Designing a nanobody against a MarR family regulator from Thermoprotei

The chosen site on this MarR family transcriptional regulator mixes acidic, basic and hydrophobic side chains across helices and loops. The chemical problem is to cover its nonpolar patches with a nanobody without burying polar groups unpaired or pressing like charges together.

Target: MLDEEFEVLYEVLLYPSINVNKLYQSLSGKISKVKLISLIKRLSDLGLIRTVRDPRHKQRIMLFLREDIQALAQRFLIEPINDKGRDVVKEAERLIRSYMEVASSVRDPVAKEFLKKLVTVEVDRLLSLVM

Starting nanobody: QVQLQESGGGLVQAGGSLRLSCAASGNILSIRASGWYRQAPGKEREFVAGISWLGSTNYADSVKGRFTISRDNAKNTVYLQMNSLKPEDTAVYYCAVNKGAYVGPDGDPDYWGQGTQVTVSS

Predicted complex (target, then binder):
């Protein structure tokens, strides 16, 4: 999975229904608009995202992750921590258990690659609190 | 609920340097991207620099090559190193953070600092 593909999927995960113009504004310092449109088409052709025309603004296209991917990925997003040391260990354990469930249930290799990279990013964020 | 505390602003002569700091506290794990914006008198707030969680940086064209954004995750602090300052850089500089992966020119971060004044004299 290309880093740019992951970054698009990560932003769509965090902001379901994000429109293409808003996504470009979020990524414009890193990805050109032409390249972003190409990545969206590729990710849609792979079945990882869906594009839906905004019923209120017919020129706007909204983006969603595939529903099963969204549901699994949502489990990897770090939750608020109340007790730094013990809560960090518990949250790390929760993330690892969620990854093991994904490894047993997801058959699509591209979807699995996205979810593996996501858990790695979130574990790294968690560990930076204690390093 | 995230609190942002900016520091490092002040008066400097053209050609000089300043380093701005932004310390984050509160629910800092909700923060994925950080950035700097500025607002000059009589102008709209504009994007200056951003840093993603993945470490990628982006800059407004007017500051490329002169300003550098960086992050110290252990201190939960984002920095803006401003070199080769010009009178046109005079503004209130705002730290901003986002739950999303990036900050950019659209200027819609989730949390904002109070701002720090930077004044560049000729």
């Amino acid at each position: 999975m290309l880093d740019e593909e992951f970054e698009v999927l990560y932003e769509v995960l965090l902001y379901p229904s994000i429109n293409v113009n808003k996504l470009y504004q979020s990524l414009s310092g890193k990805i050109s608009k032409v390249k972003l449109i190409s990545l969206i088409k590729r990710l849609s052709d792979l079945g990882l995202i869906r594009t839906v025309r905004d019923p209120r603004h017919k020129q706007r296209i909204m983006l969603f992750l595939r529903e099963d991917i969204q549901a699994l990925a949502q489990r990897f997003l770090i939750e608020p921590i109340n007790d730094k040391g013990r809560d960090v260990v518990k949250e790390a354990e929760r993330l690892i258990r969620s990854y093991m469930e994904v490894a047993s249930s997801v058959r699509d290799p591209v979807a699995k690659e996205f979810l593996k990279k996501l858990v790695t990013v979130e574990v790294d964020r968690l560990l930076s609190l204690v390093m | 609920q995230v609190q942002l505390q900016e520091s490092g602003g002040g008066l400097v002569q053209a050609g000089g340097s300043l380093r701005l700091s932004c310390a984050a506290s509160g629910n800092i794990l909700s923060i994925r991207a950080s950035g700097w914006y500025r607002q000059a008198p009589g102008k709209e707030r504009e994007f200056v620099a951003g840093i993603s969680w993945l470490g990628s940086t982006n800059y407004a064209d007017s500051v490329k090559g002169r300003f550098t954004i960086s992050r110290d995750n252990a201190k939960n602090t984002v920095y803006l190193q401003m070199n080769s300052l010009k009178p046109e850089d005079t503004a209130v500089y705002y730290c901003a953070v986002n739950k999303g992966a990036y900050v950019g020119p659209d200027g819609d971060p989730d949390y904002w600092g109070q701002g720090t004044q930077v004044t560049v004299s000729s």

All structures and outcomes here are inferred by computation, and none is measured. Numbering is sequential along each chain, with no antibody scheme applied. Mutations are always in the binder, and each variant is compared with the parent sequence, the best design so far.

Variant 1. D106S and D108Y remove two CDR3 acids, whose partners are unknown because the starting design has no reliable pose. What the pair does to predicted binding is weaken it. The variant's placement is also uncertain, so contacts offer no explanation, and the parent sequence stays.

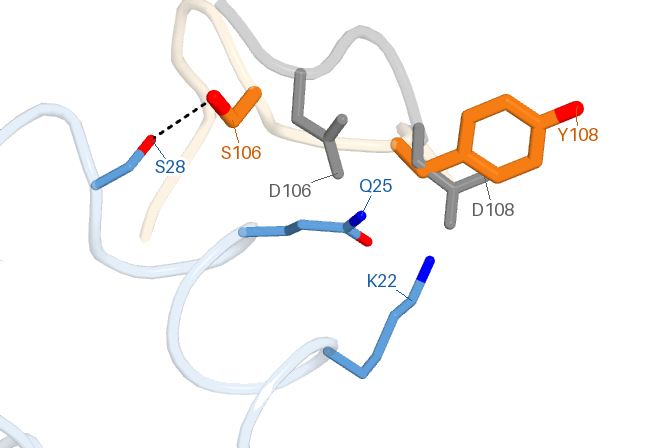
D106S and D108Y near target Lys22, Gln25 and Ser28, with the old binder overlaid on the new pose (old side chains gray, new orange, target blue). In every panel, a dashed line is a polar contact in that particular model; the discussion ignores those that don't recur across predictions.

Variant 2. L29P and R32Y replace a hydrophobic residue and a cation in CDR1, neither with established contacts. After these mutations, the predicted affinity is lower. No trustworthy pose emerges to show why, and both are dropped.

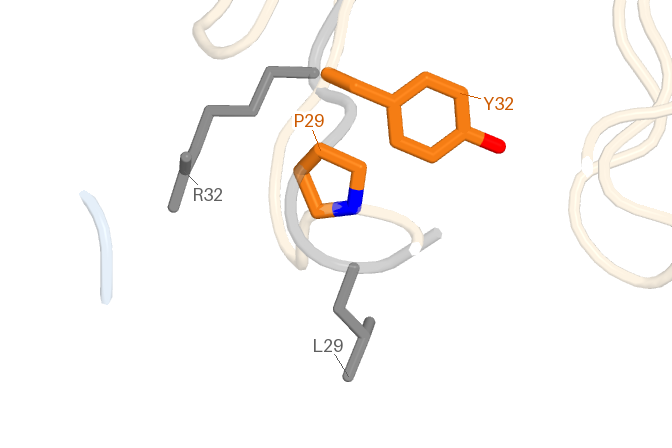
L29P and R32Y, with the old binder overlaid on the new pose and no target residue close enough to draw.

Variant 3. R32F removes the CDR1 cation while D106R reverses a CDR3 charge, again at positions with no known partners. Our calculations indicate that the pair disfavors complex formation. The docking remains unresolved, and the starting design remains the parent sequence.

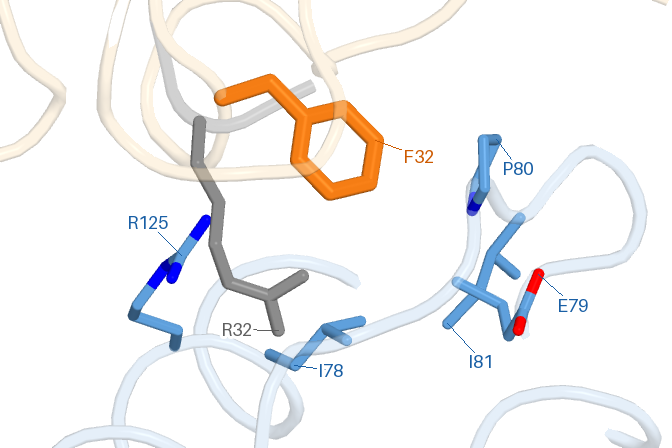
R32F near target Ile78, Pro80, Ile81 and Arg125, with the old binder overlaid on the new pose.

Variant 4. Logged K99N, which swaps a CDR3 lysine with no assignable contacts for a neutral amide. Predicted affinity for the target: greatly improved. A pose now resolves, with Asn99 just grazing target Pro80 and Arg125. Such light contact suggests that the gain comes from removing the lysine, whose charge may be unwelcome near that arginine. K99N is carried forward.

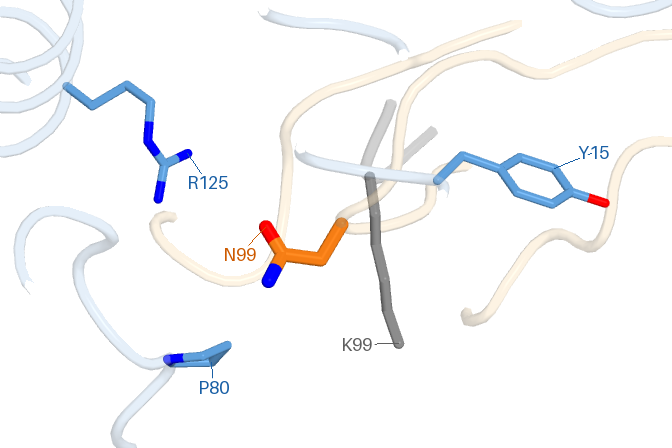
K99N with target Tyr15, Pro80 and Arg125.

Variant 5. Y102L and V103I alter CDR3, where Tyr102 rests on target Lys22 and Ser26 and Val103 has no consistent partner. With both mutations, predicted affinity rises sharply. Leu102 lies against target Glu7, Glu11, Ser26 and Leu27, its backbone hydrogen bonding to Glu11, while Ile103 only brushes Ser26. Binder Arg32 gains packing on target Tyr10, and binder Ser52 and Trp53 gain hydrogen bonds to target Glu7 and Asp124, respectively, although some other CDR2 contacts go. Leucine plausibly seats the loop better than the bulkier tyrosine, but neither mutation is tested alone. Both are kept.

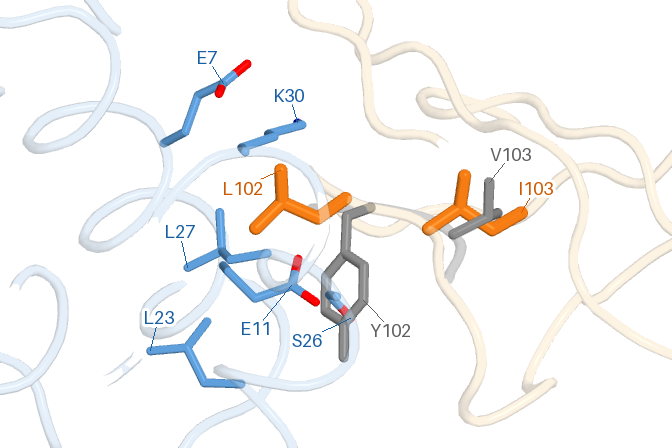
Y102L and V103I with target Glu7, Glu11, Ser26 and Leu27, the old binder overlaid on the new pose.

Variant 6. L54Y enlarges a CDR2 leucine that touches target Phe6, Glu7 and Val121, and N98I replaces a CDR3 residue at the fringe of target Tyr15. What these mutations do to modelled binding is weaken it greatly. Tyr54 additionally reaches target Tyr10, and Ile98 stays peripheral. However, binder Arg32 loses its packing on Tyr10, and the hydrogen bonds from binder Ile31 and Ser52 to target Arg125 and Glu7 disappear. The new ring may crowd its neighbors, though N98I could share the blame. Neither is retained.

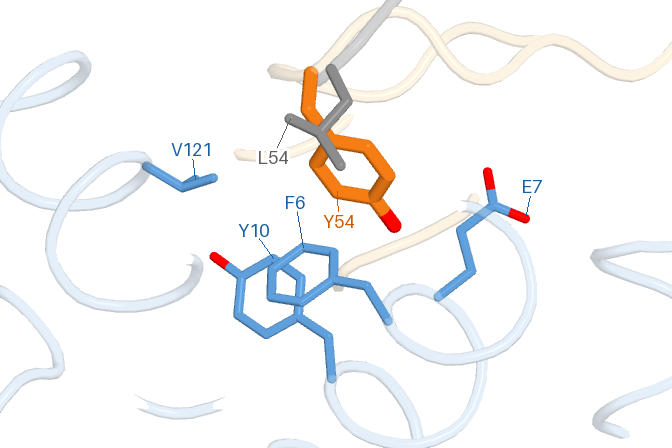
L54Y with target Phe6, Glu7, Tyr10 and Val121.

Variant 7. L102D puts an acid in place of the leucine lying on target Glu7, Glu11, Ser26 and Leu27, while D108L removes a salt bridge to target Lys22. After the pair, predicted affinity is far lower. The model no longer settles on a pose. A carboxylate beside two glutamates is a likely source of repulsion, and the missing salt bridge may add to the cost. The parent sequence stands.

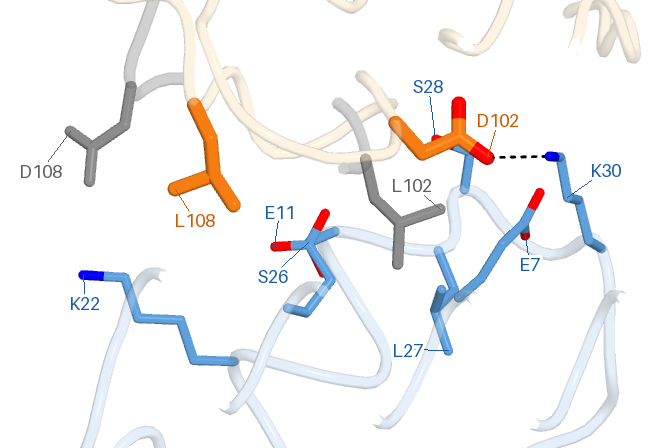
L102D and D108L with target Glu7, Glu11, Lys22, Ser26 and Leu27.

Variant 8. S56A removes the CDR2 hydroxyl that hydrogen bonds to target Glu7 and Lys30, and L102A trims the same CDR3 leucine to a methyl group. Our calculations indicate that together they strongly disfavor the complex. Ala56 merely leans on Lys30. Ala102 keeps the backbone bond to target Glu11 but packs only against Ser26, and binder Ile31 loses its bond to target Arg125. Lost hydrogen bonds and an underfilled space could both contribute. The variant is set aside.

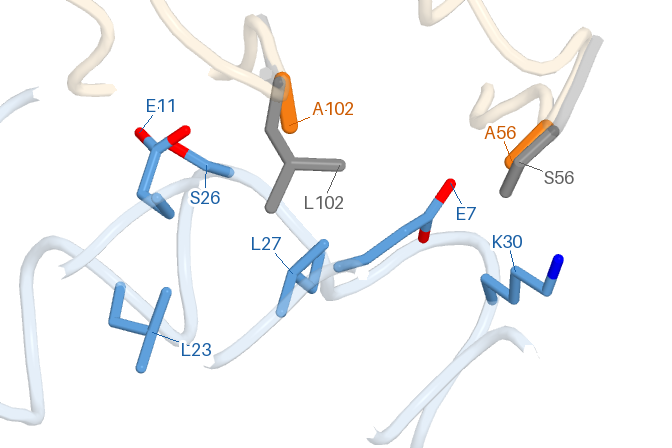
S56A and L102A with target Glu7, Glu11, Ser26, Leu27 and Lys30.

Variant 9. Logged A101N, at a CDR3 alanine that sits on target Tyr10 and Glu11 and bonds to Glu11 through its backbone. Computed affinity: much worsened. Asn101 reaches target Leu14 and hydrogen bonds to Glu11 and Tyr15, and CDR1 picks up contacts at target Pro80 and Ile81. Yet binder Arg32 loses its packing on Tyr10, and binder Ile31 and Trp53 lose their bonds to target Arg125 and Asp124. The larger, polar side chain appears to shift the whole binder, so added local contacts can come at a net cost. Ala101 stays.

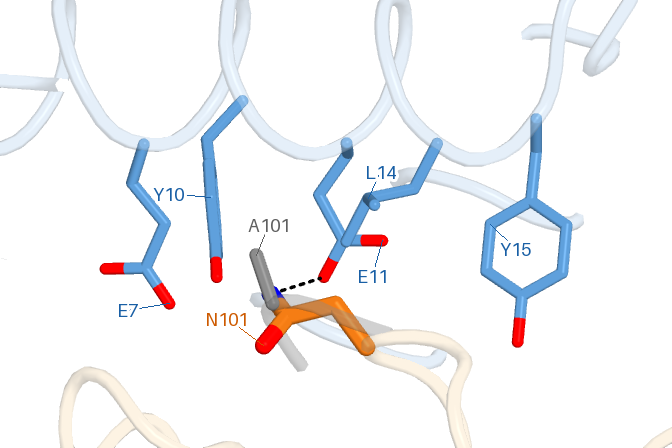
A101N with target Tyr10, Glu11, Leu14 and Tyr15.

Variant 10. N58G deletes a CDR2 side chain that bonds to the backbone of target Ser26 and touches Gly29 and Lys30. G100Q adds one in CDR3, where glycine makes a backbone bond to target Tyr15. Given both mutations, affinity is expected to increase. Gln100 now packs on Tyr15, while Gly58 only skims target Ser28 and Lys30. Binder Phe47, in the framework, settles on target Ser28, and binder Tyr59 pairs with that serine backbone to backbone. Glycine may let this target loop approach more closely while glutamine covers the tyrosine, but their shares cannot be separated. Both enter the parent sequence.

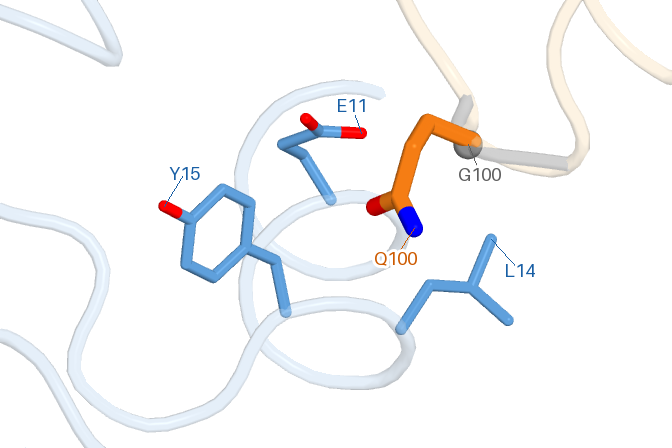
G100Q with target Glu11, Leu14 and Tyr15.

Variant 11. L29I alters a CDR1 leucine nestled among target Ile78, Asp83, Arg86, Arg125, Leu126 and Leu129, with backbone bonds to Asp83 and Arg125. S52R replaces the CDR2 serine bonded to target Glu7. What the two do to predicted binding is weaken it severely. Ile29 loses touch with Asp83 and Leu126. Arg52 forms salt bridges with target Glu7 and Glu11, but binder Phe47, Trp53 and Ser56 each give up an interaction. Isoleucine's earlier branching may fit the pocket poorly, or arginine's bulk may displace CDR2. Neither is kept.

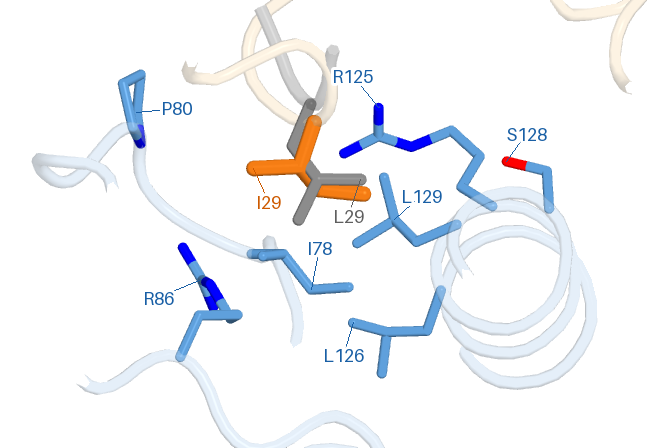
L29I with target Ile78, Arg86, Arg125, Leu126 and Leu129.

Variant 12. W53F changes the CDR2 tryptophan that hydrogen bonds to target Asp124 and lies along Asp124, Arg125 and Ser128. Q100G removes the side chain covering target Tyr15. After these mutations, computed affinity is much lower. Phe53, lacking the indole NH, moves to target Tyr10 and Val121, and Gly100 regains its backbone bond to Tyr15. Binder Leu29, Leu54 and Ala101 all lose some packing. The tryptophan probably helps hold the pose, though the reversion at position 100 may also cost. The parent sequence is unchanged.

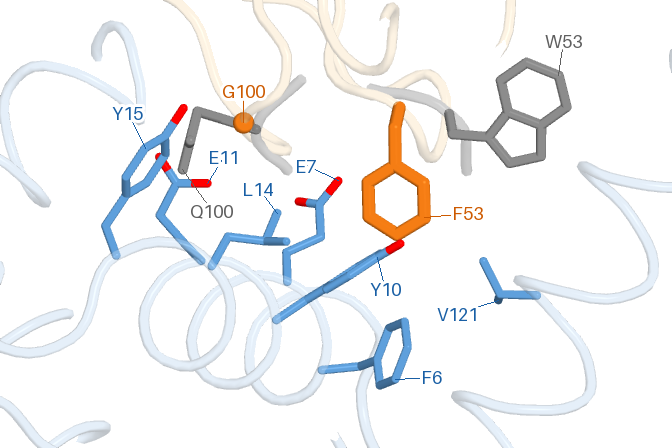
W53F and Q100G with target Tyr10, Tyr15 and Val121.

Variant 13. N99W and Q100M make CDR3 more hydrophobic, where Asn99 lightly touches target Leu14, Pro80 and Arg125 and Gln100 rests on target Tyr15. Our calculations indicate that the pair is roughly neutral toward complex formation. Trp99 packs against Leu14 and Pro80, and Met100 against target Glu11, Leu14 and Tyr15, while binder Ala101 loses packing on Glu11. Room for tryptophan suggests that the earlier trouble with Lys99 is charge rather than size. Neither mutation is adopted.

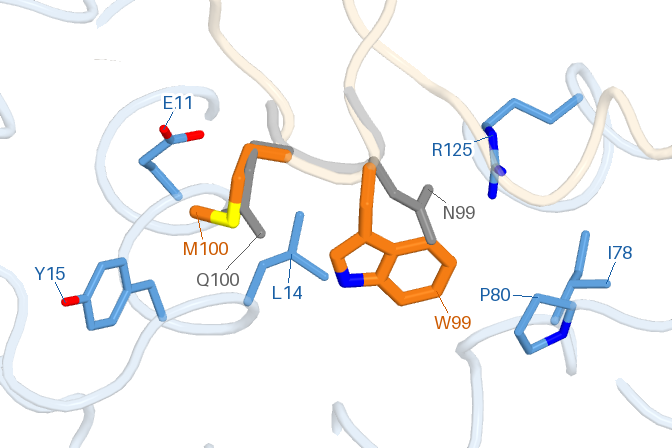
N99W and Q100M with target Glu11, Leu14, Tyr15 and Pro80.

Variant 14. Logged D108S, at a CDR3 aspartate with no persistent target contact in the current parent sequence. Predicted affinity: essentially maintained. Ser108 finds no steady partner either, so the earlier salt bridge to target Lys22 seems dispensable in this background. Asp108 is left in place.

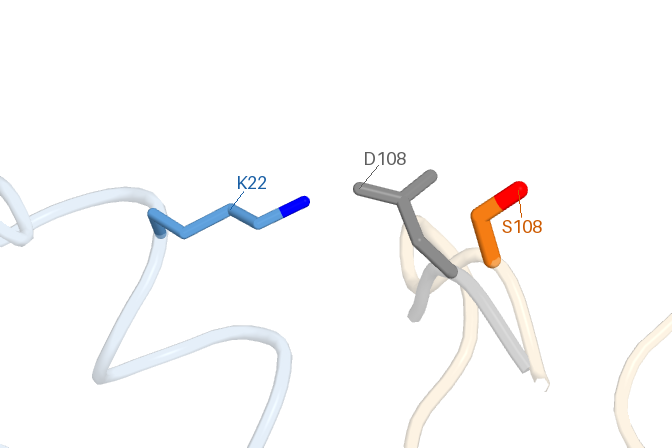
D108S near target Lys22.

Variant 15. I28V shortens a CDR1 residue whose backbone bonds to target Asp83. L102I substitutes an isomer for the leucine on target Glu7, Glu11, Ser26 and Leu27. In the event of both mutations, affinity is expected to decrease. Val28 preserves its bond, but Ile102 loses the Glu7 contact and the backbone bond to Glu11. Binder Phe47, Tyr59 and Ile103 lose their interactions with target Ser28, though binder Pro105 now touches it. Branching next to the backbone may reposition CDR3, although I28V cannot be excluded as a cause. Both are dropped.

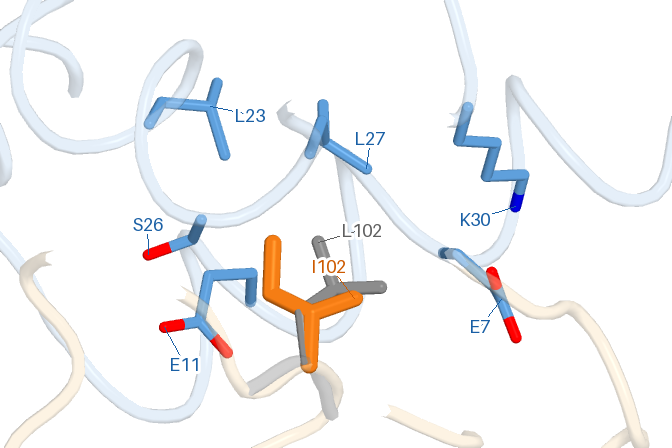
L102I with target Glu7, Glu11, Ser26 and Leu27.

The best design overall is variant 10, carrying N58G, K99N, G100Q, Y102L and V103I. It has a confidently modelled interface and is predicted to bind far better than the starting nanobody.

Final nanobody: QVQLQESGGGLVQAGGSLRLSCAASGNILSIRASGWYRQAPGKEREFVAGISWLGSTGYADSVKGRFTISRDNAKNTVYLQMNSLKPEDTAVYYCAVNNQALIGPDGDPDYWGQGTQVTVSS

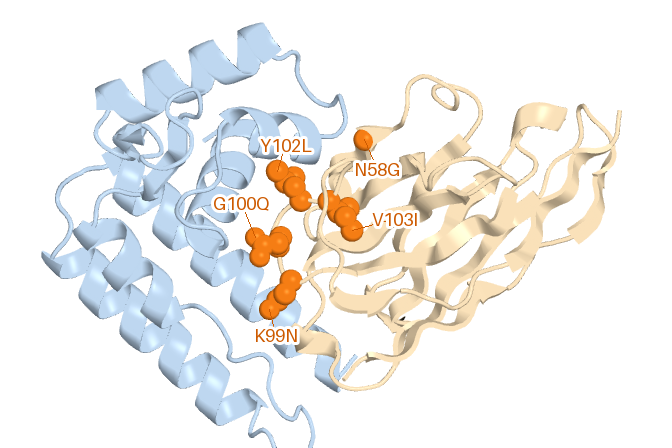
The final complex, with the target pale blue, the binder pale orange and side chains that differ from the start as orange spheres.

Against this target, the predictions favor an interface shared by all three CDRs. In CDR1, Leu29 fills the pocket around target Ile78, Leu126 and Leu129, and Arg32 lies on target Tyr10 while pairing with Glu122. In CDR2, Trp53 offers a broad ring and a hydrogen bond donor to target Asp124, Leu54 covers target Phe6 and Val121, and the small hydroxyl side chains of Ser52 and Ser56 meet target Glu7. Glycine at binder position 58 appears to leave room for the target's Ser28 loop. In CDR3, the predictions favor an uncharged residue at 99, glutamine or a similar side chain at 100 over target Tyr15, alanine at 101 and leucine at 102, the last two with their backbones bonded to target Glu11.

The clearest things to avoid, each isolated by a single mutation, are lysine at binder position 99 and asparagine at 101. Paired mutations also argue, less directly, against an acid, alanine or isoleucine at 102, isoleucine at 29, bulkier residues at 52 or 54, and loss of the indole at 53 or the hydroxyl at 56. A new salt bridge or extra packing does not appear to pay when it unseats the contacts already in place.